The target is an RxLR effector protein.

Target sequence: MAEVGGDPRPAKMRKIKPQEGLKFDGSNIERFLANYELAAELDEASDYDKARQIVRFVKNGETRAVLETLEGNAPPNWSKLKAAMLSYWADVNTALFTERDIVSLVSKWVVKGGVSSVSDYHEFRKAWDPIQAYLVSKGHIESNEELKKQFY

Starting minibinder sequence: NFSGIGIAYRYLRRSGPLDLFHALFRPFIANDELMDLFGEALFASDSEEYIRANLEALFDVAEAAGNEEALERLRRIRRRIRSR

Predicted structure:
């Protein structure tokens, strides 16, 4: 029986199995949700199961506290919860992440003396590559069609 | 793979202080091993956009630093690529 505003409760609930690397820490919400939904599909989880269990895939208490305030968490409703998570984390975290995290990363490396060895470059790339992939995927480069075409 | 350099340059030129980008890569252009790897990566690439973006970025760093040795090296890399 579905509660008012919630997804219908399935006759048999399915456990979405934990997987290495499937934890949400407030960043890369779109990638996390895609991977979470794939994991849920493989375990034949219902929308009720997805909404009910996603809290177990959150890495830290601050992120969990936010998730528990979102529409679709109680009563469980996956379409509402997914939309609320995207709304909360995609645009706000993206803007703050892009501006703050880029400047912070570059400033940290400048204080250390810049990229001065092959080892430094590999370390810098490990931090830079997720930001670059995000900028491309979210279209922060799309308002600059010339650069996007030049990259590819 | 050095695609991150060109993308970082174009982003920071547009959106952030270009001085940070220059400071970040000033020691890169002074390192022989890094410049050798950079040149090899560009020479192996089929993408004119990748080559141009990365060369543009490091030319700007070298010009800002006043590093004539790096400028000459970048000119050699560009010439070698044009002649392949």
């Amino acid at each position: 029986m579905a509660e008012v505003g919630g997804d219908p409760r399935p006759a048999k609930m399915r456990k979405i199995k934990p997987q290495e690397g499937l934890k949400f820490d407030g960043s890369n919400i779109e990638r996390f949700l895609a991977n979470y939904e794939l994991a849920a599909e493989l375990d034949e989880a219902s929308d009720y199961d997805k909404a009910r269990q996603i809290v177990r895939f959150v890495k830290n208490g601050e992120t969990r506290a936010v998730l528990e305030t979102l529409e679709g968490n109680a009563p469980p409703n996956w379409s509402k919860l997914k939309a609320a998570m995207l709304s909360y984390w995609a645009d706000v975290n993206t803007a703050l992440f892009t501006e703050r995290d880029i400047v912070s990363l570059v400033s940290k490396w400048v204080v250390k003396g810049g990229v001065s060895s092959v080892s430094d470059y590999h370390e810098f790339r490990k931090a830079w590559d997720p930001i670059q992939a995000y900028l491309v995927s979210k279209g922060h480069i799309e308002s600059n069609e010339e650069l996007k075409k030049q990259f590819y | 793979n050095f695609s991150g350099i060109g993308i970082a340059y174009r982003y920071l030129r547009r959106s952030g202080p270009l001085d940070l980008f220059h400071a970040l890569f000033r020691p890169f252009i002074a390192n022989d091993e890094l410049m050798d790897l950079f040149g090899e990566a560009l020479f192996a690439s089929d993408s004119e956009e990748y080559i141009r973006a990365n060369l543009e970025a490091l030319f700007d760093v070298a010009e800002a630093a006043g590093n004539e040795e790096a400028l000459e090296r970048l000119r050699r890399i560009r010439r070698r690529i044009r002649s392949r």

All structures, and the effect of every sequence change, are computed predictions rather than measurements.

## Variant 1

Binder helix 1 receives G4->P, I5->S and R14->K. I5 rests on target Y121, while G4 and R14 only graze the target. Relative to the starting design, the predicted interaction is neither stronger nor weaker, so the start remains the current lead. K14 forms a salt bridge with target E142, possibly offsetting the packing lost with the smaller S5.

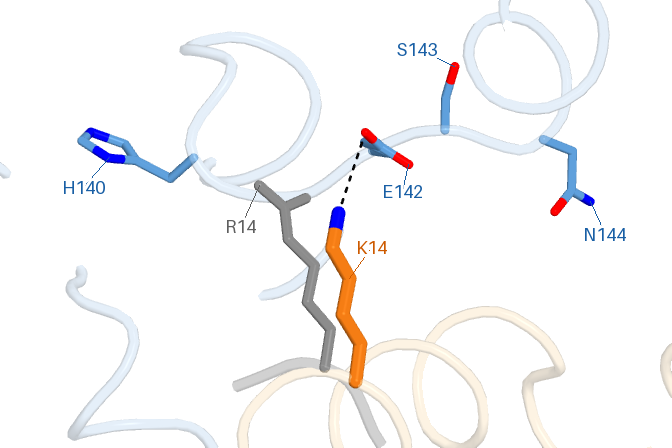
R14->K near target H140 and E142, with the old side chain gray, the new one orange and target residues blue. Here and below, any dashes link polar atoms that lie close in one sampled model; some don't hold up in repeat predictions, and the text doesn't count them.

## Variant 2

Y11->F alters a helix 1 residue lying against target I102 and L135, and N54->Q a helix 4 residue with no stable target contact. Under these substitutions, the interface is predicted to become stronger, and both are kept. F11 contacts target E99, I102 and I141, while Q54 stays off the interface. Removing the hydroxyl may suit this largely nonpolar patch, although neither change is tested alone.

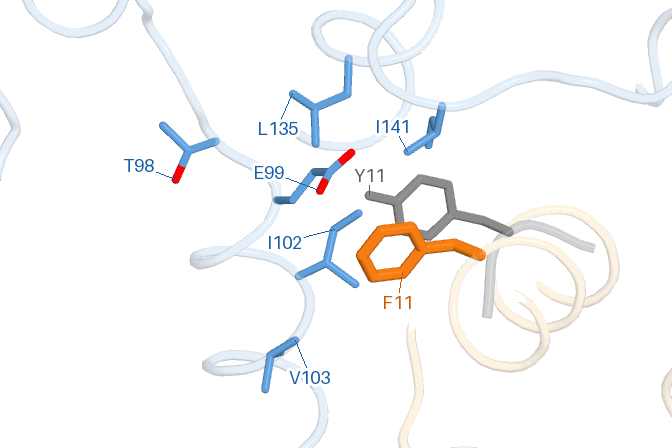
Y11->F among target E99, I102, L135 and I141.

## Variant 3

I7->V shortens a helix 1 side chain touching target W128 and Q132. F28->Y, in helix 2, modifies a ring lying on target Y121. The variant is expected to bind about as well as the current lead and is not adopted. V7 retains only target Q132, and Y28 preserves the original contacts, suggesting that these conservative changes are tolerated.

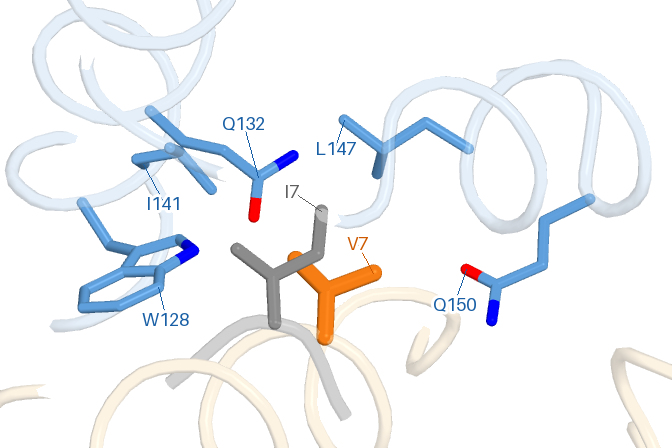
I7->V near target W128 and Q132.

## Variant 4

G4->P and A8->L enlarge two helix 1 residues: G4 skims target W128 and Q132, and A8 sits against W128. Relative to the current lead, the pair strengthens the predicted interaction and is carried forward. P4 now meets target R125 and W128, and L8 reaches both F124 and W128. The added hydrocarbon probably covers this aromatic surface more fully. P4 brings no net gain in variant 1, but different accompanying substitutions leave the credit unresolved.

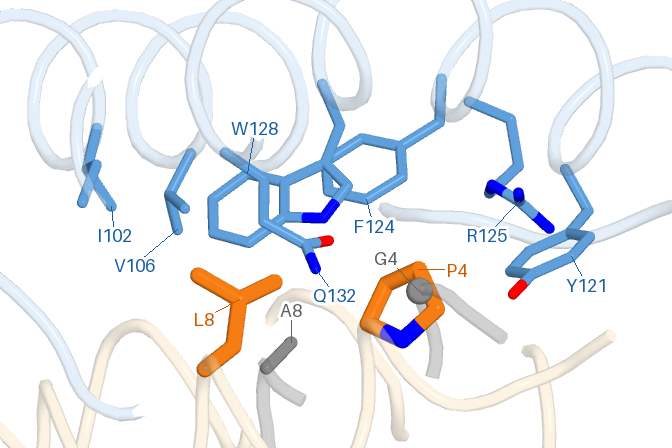
G4->P and A8->L beside target F124, R125 and W128.

## Variant 5

F11->M replaces the ring contacting target E99, I102 and I141, while F25->Y alters a helix 2 contact with target V115. With these substitutions, the modelled interface becomes weaker, and both are dropped. The binder shifts, M11 keeps only target I102, and Y25 makes marginal contact. Flexible methionine may fill the patch less well than a ring, though Y25 could also contribute.

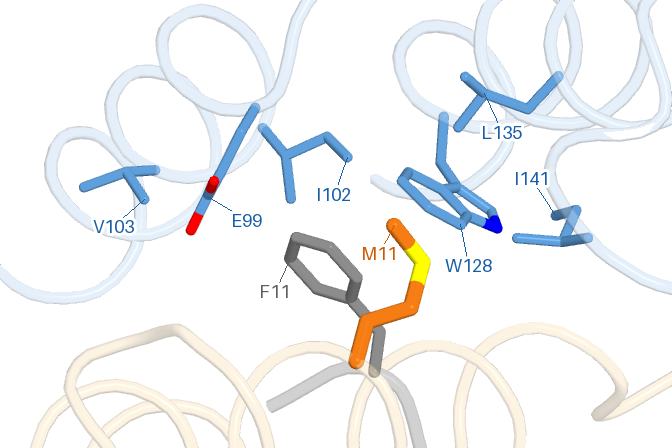
F11->M near target E99, I102 and I141.

## Variant 6

L24->V shortens a helix 2 residue nestled among target V106, W109, V115 and F124. Y50->M changes a helix 4 residue outside the interface. The variant is predicted to be a comparably effective binder, so the current lead stands. V24 exchanges target F124 for V110 and keeps its backbone hydrogen bond to V115, which may explain the tolerance.

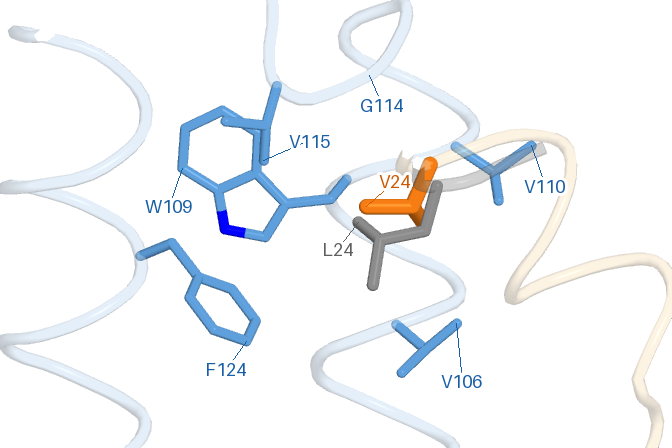
L24->V among target V106, W109, V110, V115 and F124.

## Variant 7

P4->D removes the proline lying on target R125 and W128, and L24->H places a polar ring in the target's V106, W109, V115 and F124 pocket. Compared with the current lead, the computed interaction is essentially unchanged, and neither is kept. H24 retains leucine's contacts, while a hydrogen bond from D4 to target N144 perhaps compensates for lost packing.

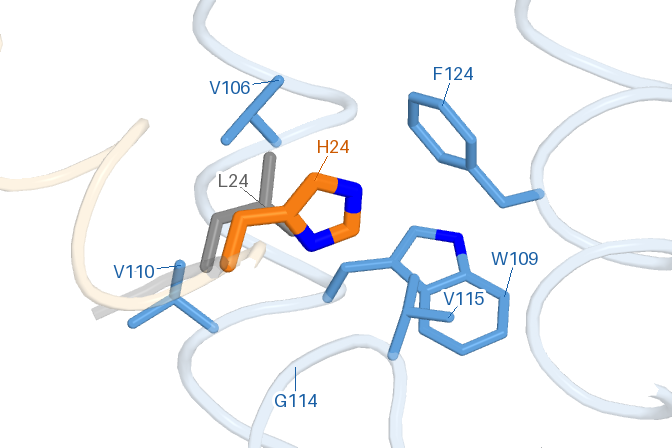
L24->H beside target V106, W109, V115 and F124.

## Variant 8

F2->M, I7->V and L8->Y alter the binder's N-terminal loop and helix 1. F2 touches target Y121, I7 touches target W128, and L8 spans target F124 and W128. Under this combination, the interface is expected to weaken, and the current lead is retained. M2 trades its packing for a backbone hydrogen bond to target R125, V7 makes only glancing contacts, and Y8 loses target F124. Poorer coverage of the target's aromatic residues is a plausible cause.

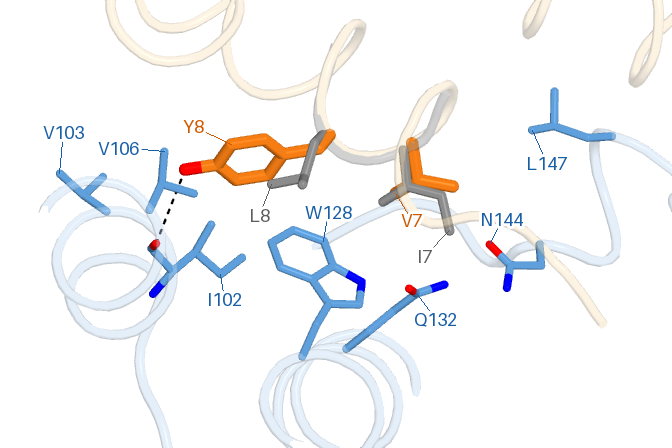
L8->Y and I7->V near target V106, W128 and Q132.

## Variant 9

S47->D, in a binder loop, and Y50->D, in helix 4, replace residues without persistent target contacts. In predicted binding, this variant matches the current lead, which stays in place. D50 hydrogen-bonds to target N144, and D47 brushes target N144 and K148. Such polar contacts may gain little because they compete with water.

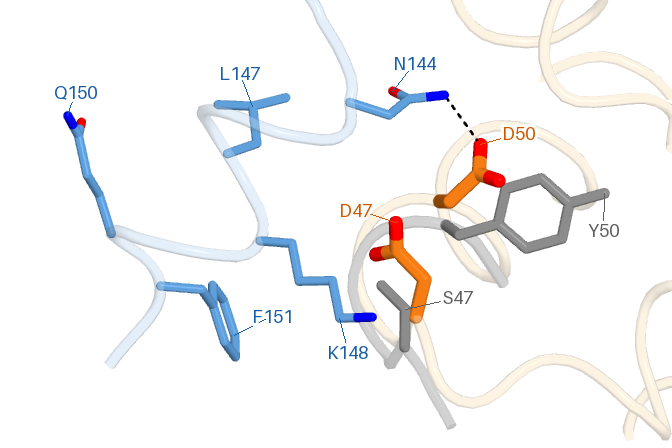
S47->D and Y50->D near target N144 and K148.

## Variant 10

L24->H, in the pocket by target W109, is now paired with S47->H at the noncontacting loop position. Relative to the current lead, the predicted interaction is neither stronger nor weaker, and neither substitution is retained. H24 again preserves the pocket contacts. H47 lies against target L147 and F151 and hydrogen-bonds to the L147 backbone, but these additions bring no evident benefit.

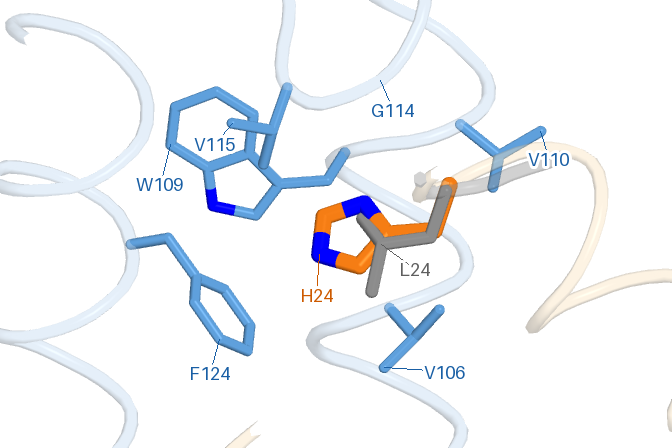
L24->H with target V106, W109, V115 and F124.

## Variant 11

L34->F enlarges a helix 3 residue touching target S117 and V118, while S47->G removes a loop side chain with no stable target contact. The interface is predicted to become weaker, so both are discarded. F34 actually touches more of the target, adding V115, S116 and Y121, although binder L8 exchanges target F124 for V106. The contacts do not clearly explain the decline.

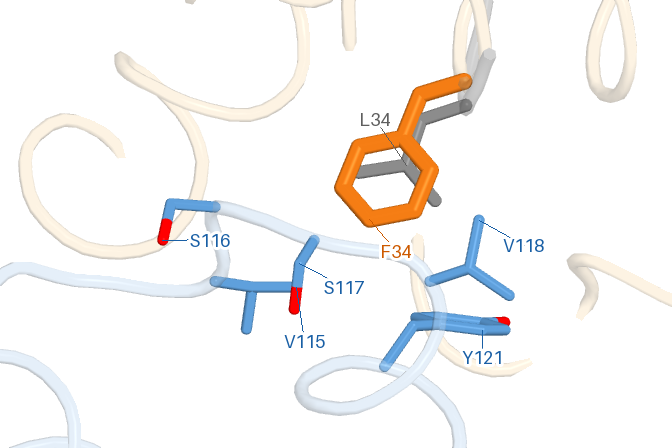
L34->F beside target V115, S116, S117, V118 and Y121.

## Variant 12

N1->S and S3->A in the N-terminal loop accompany L37->A in helix 3. The N1 backbone hydrogen-bonds to target Y121 and R125, S3 grazes target N144, and L37 rests on target V118. The variant is modelled as an equally effective binder and is not adopted. S1 keeps the backbone bonds, and A3 gains target L147, perhaps balancing the contact lost at A37.

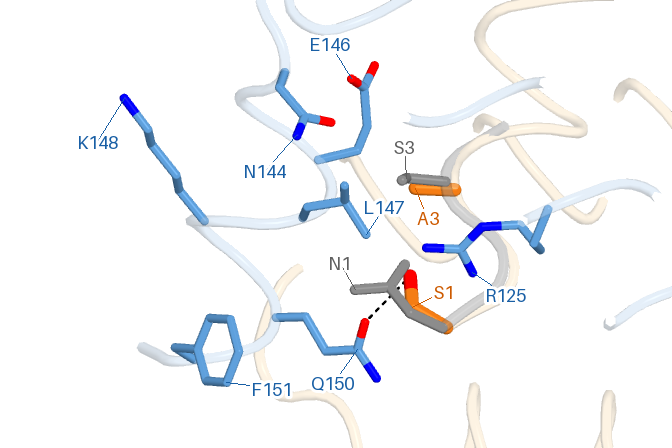
N1->S and S3->A with target R125, N144 and L147.

## Variant 13

P4->L, L24->F and L34->E affect three binder helices. P4 contacts target R125 and W128, L24 fills the pocket by target W109, and L34 meets target S117 and V118. Against the current lead, the predicted interaction is far weaker, and none is kept. L4 and F24 broaden their contacts and E34 hydrogen-bonds to the target V118 backbone, but binder F2 and F28 both lose target Y121. Crowding by larger residues or partial burial of the glutamate could be responsible.

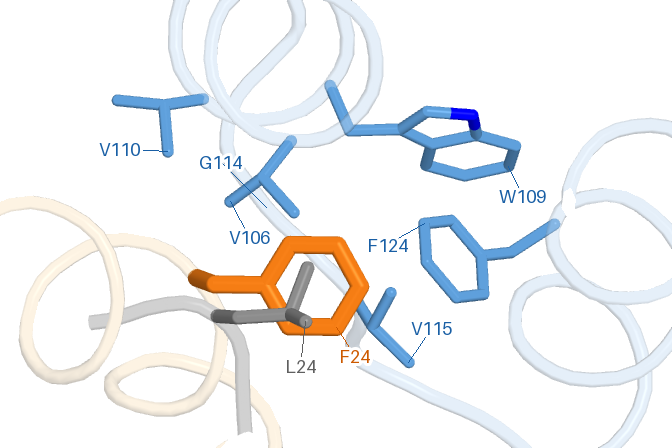
L24->F among target V106, W109, V110, V115 and F124.

## Variant 14

N1->S and S3->A return, now with L37->F. In the current lead, N1 bonds through its backbone to target Y121 and R125, S3 skims target N144, and L37 touches target V118. Under these substitutions, the computed interface becomes stronger, and all three are carried forward.

F37 lies against target Y121 and H122. The binder's N-terminus rearranges: the S1 and A3 backbones hydrogen-bond to target N144, and F2 moves from target Y121 to Q132, A133 and V136. Variant 12 differs only in having alanine at position 37, which points to phenylalanine as decisive in this background. Its ring may take over the Y121 surface and free F2 to settle elsewhere.

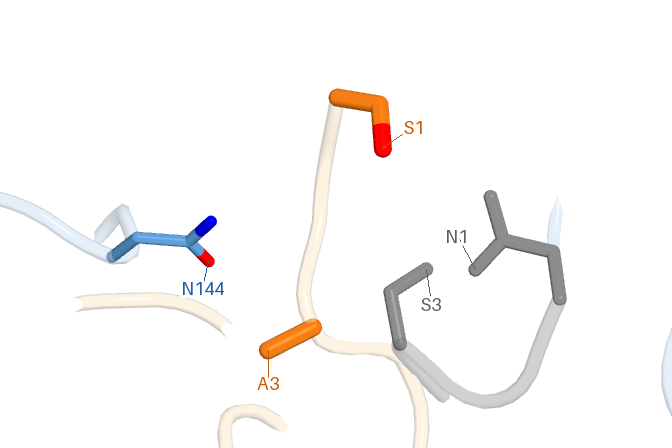
N1->S and S3->A near target N144, with the previous binder superimposed on the new pose.

## Variant 15

A3->N changes a residue whose backbone bonds to target N144, and L24->R replaces the leucine among target V106, W109, V115 and F124. The variant is predicted to be a far weaker binder and is rejected. No reliable binding arrangement emerges, so new contacts cannot be assigned. Burying a charge is a likely problem, since this pocket accommodates valine and histidine, but an effect of N3 cannot be excluded.

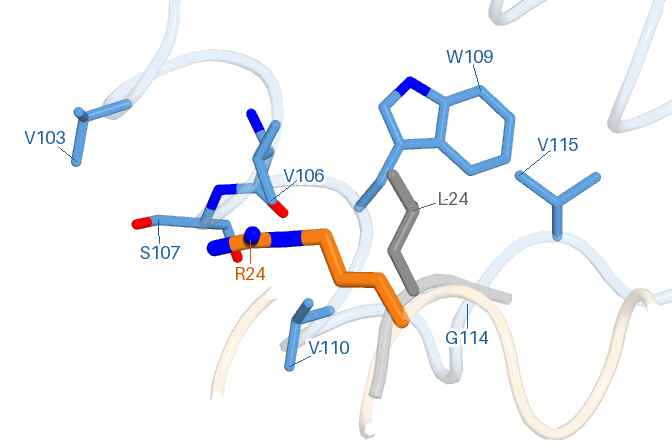
L24->R near target V106, W109 and V115, with the variant superimposed on the earlier design's pose.

## Variant 16

N31->K, L34->K and F37->D introduce charges in and just before helix 3. N31 hydrogen-bonds to the target S116 backbone, L34 covers target S116 to V118, and F37 contacts target Y121 and H122. Relative to the current lead, the modelled interaction is much weaker, and all are dropped. K31 loses the hydrogen bond, K34 retains target S117 and V118, and D37 leaves both target rings. The loss of nonpolar packing probably contributes.

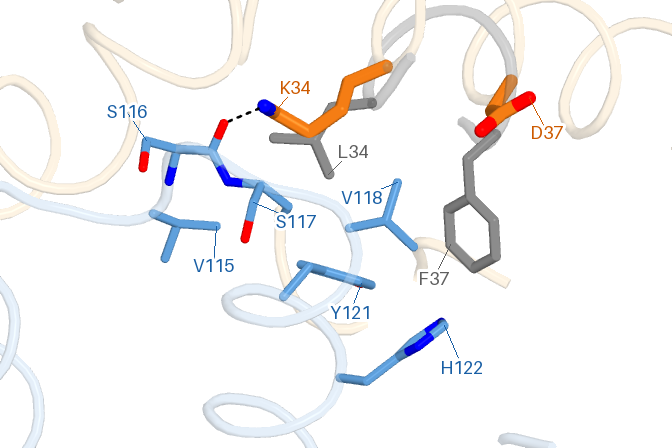
L34->K and F37->D beside target S117, V118, Y121 and H122.

## Variant 17

A3->T alters the loop residue bonded to target N144, and L20->R replaces a helix 2 contact with target V110. With this pair, the interface is expected to weaken, so the current lead stands. R20 hydrogen-bonds to target S107, but binder positions 1 and 3 lose target N144, and F2 loses target A133 and V136. The new bond apparently cannot offset the disturbed N-terminus and lost leucine packing.

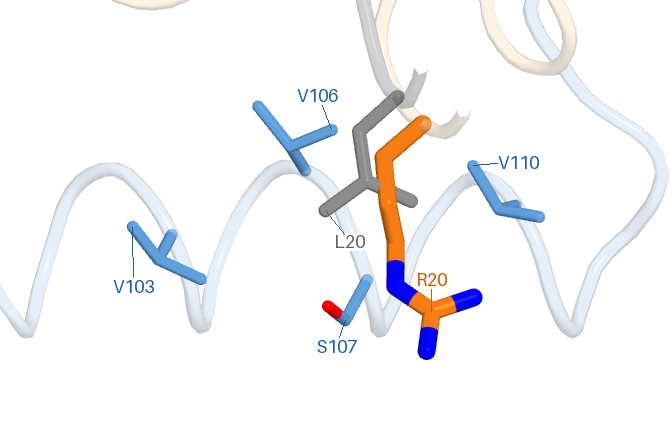
L20->R near target S107 and V110.

## Variant 18

This variant combines S1->Q, F25->M and E33->A. S1 bonds to target N144, F25 only skims the target, and E33 in helix 3 lies against target V118. It is predicted to bind as effectively as the current lead and is not adopted. Q1 keeps the hydrogen bond, presumably because it uses the backbone. M25 and A33 make little or no contact, suggesting that both positions are peripheral.

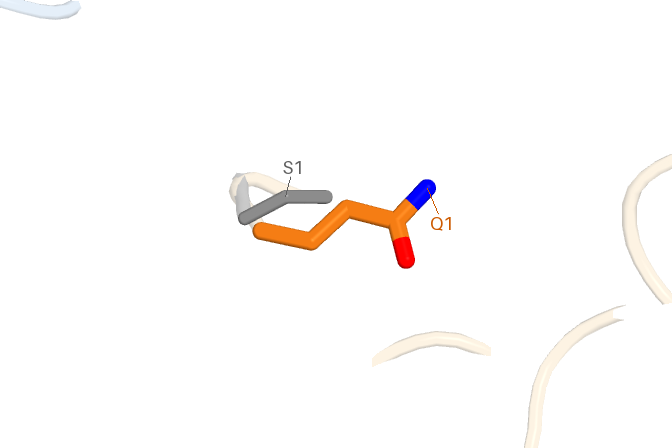
S1->Q, with no target residue close enough to be drawn.

## Variant 19

F28->L replaces a ring touching target V115 and Y121, and E33->L changes the residue beside target V118. Relative to the current lead, the computed interaction is about the same, and neither is kept. Both positions lose their packing, although L28 retains the backbone bond to target V115. Other binder rings may compensate, as F25 gains target V115 and F124, and F38 gains target Y121.

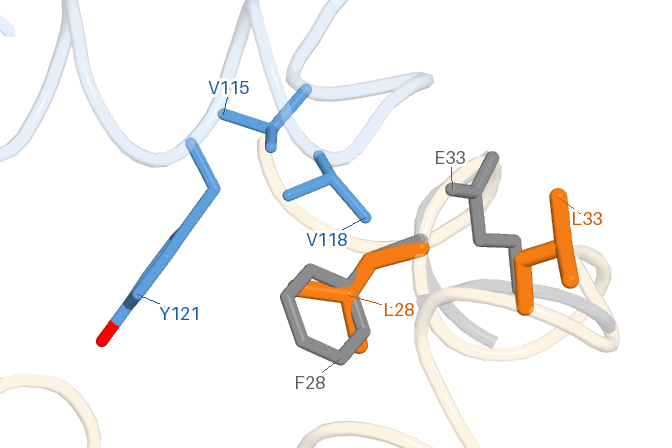
F28->L and E33->L near target V115, V118 and Y121.

## Final design

The best design overall is variant 14, which carries N1->S, S3->A, G4->P, A8->L, Y11->F, L37->F and N54->Q. Its interface is confidently modelled, and its predicted binding is far stronger than that of the starting design.

Final sequence: SFAPIGILYRFLRRSGPLDLFHALFRPFIANDELMDFFGEALFASDSEEYIRAQLEALFDVAEAAGNEEALERLRRIRRRIRSR

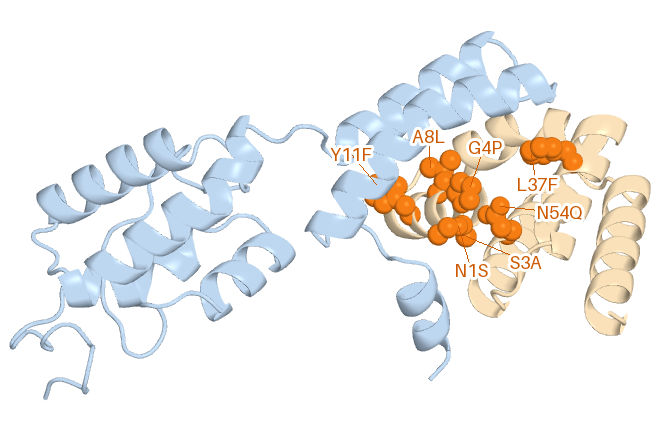
The final complex, with the target pale blue, the binder pale orange and side chains that differ from the start as orange spheres.

## What the target wants from a binder

The predictions favor nonpolar side chains fitted to the target's hydrophobic surface. In binder helix 1, these are proline at 4 against target R125, leucine at 8 against target V106, F124 and W128, and phenylalanine at 11 against target I102 and I141. In helix 2, leucine at 24 fills the pocket by target W109, with valine or histidine tolerated, and leucine at 20 covers target V110. Helix 3 does best with leucine at 34 on target S116 to V118 and phenylalanine at 37 on target Y121 and H122. Backbone hydrogen bonds link binder positions 24 and 28 to target V115, and positions 1 and 3 to target N144.

The predictions disfavor charges at binder positions 20, 24, 34 and 37, phenylalanine at 24 or 34, tyrosine at 8, methionine at 11, and asparagine or threonine at 3, although each caution rests on combined substitutions. Extra contacts from positions 47 and 50 offer no clear predicted gain.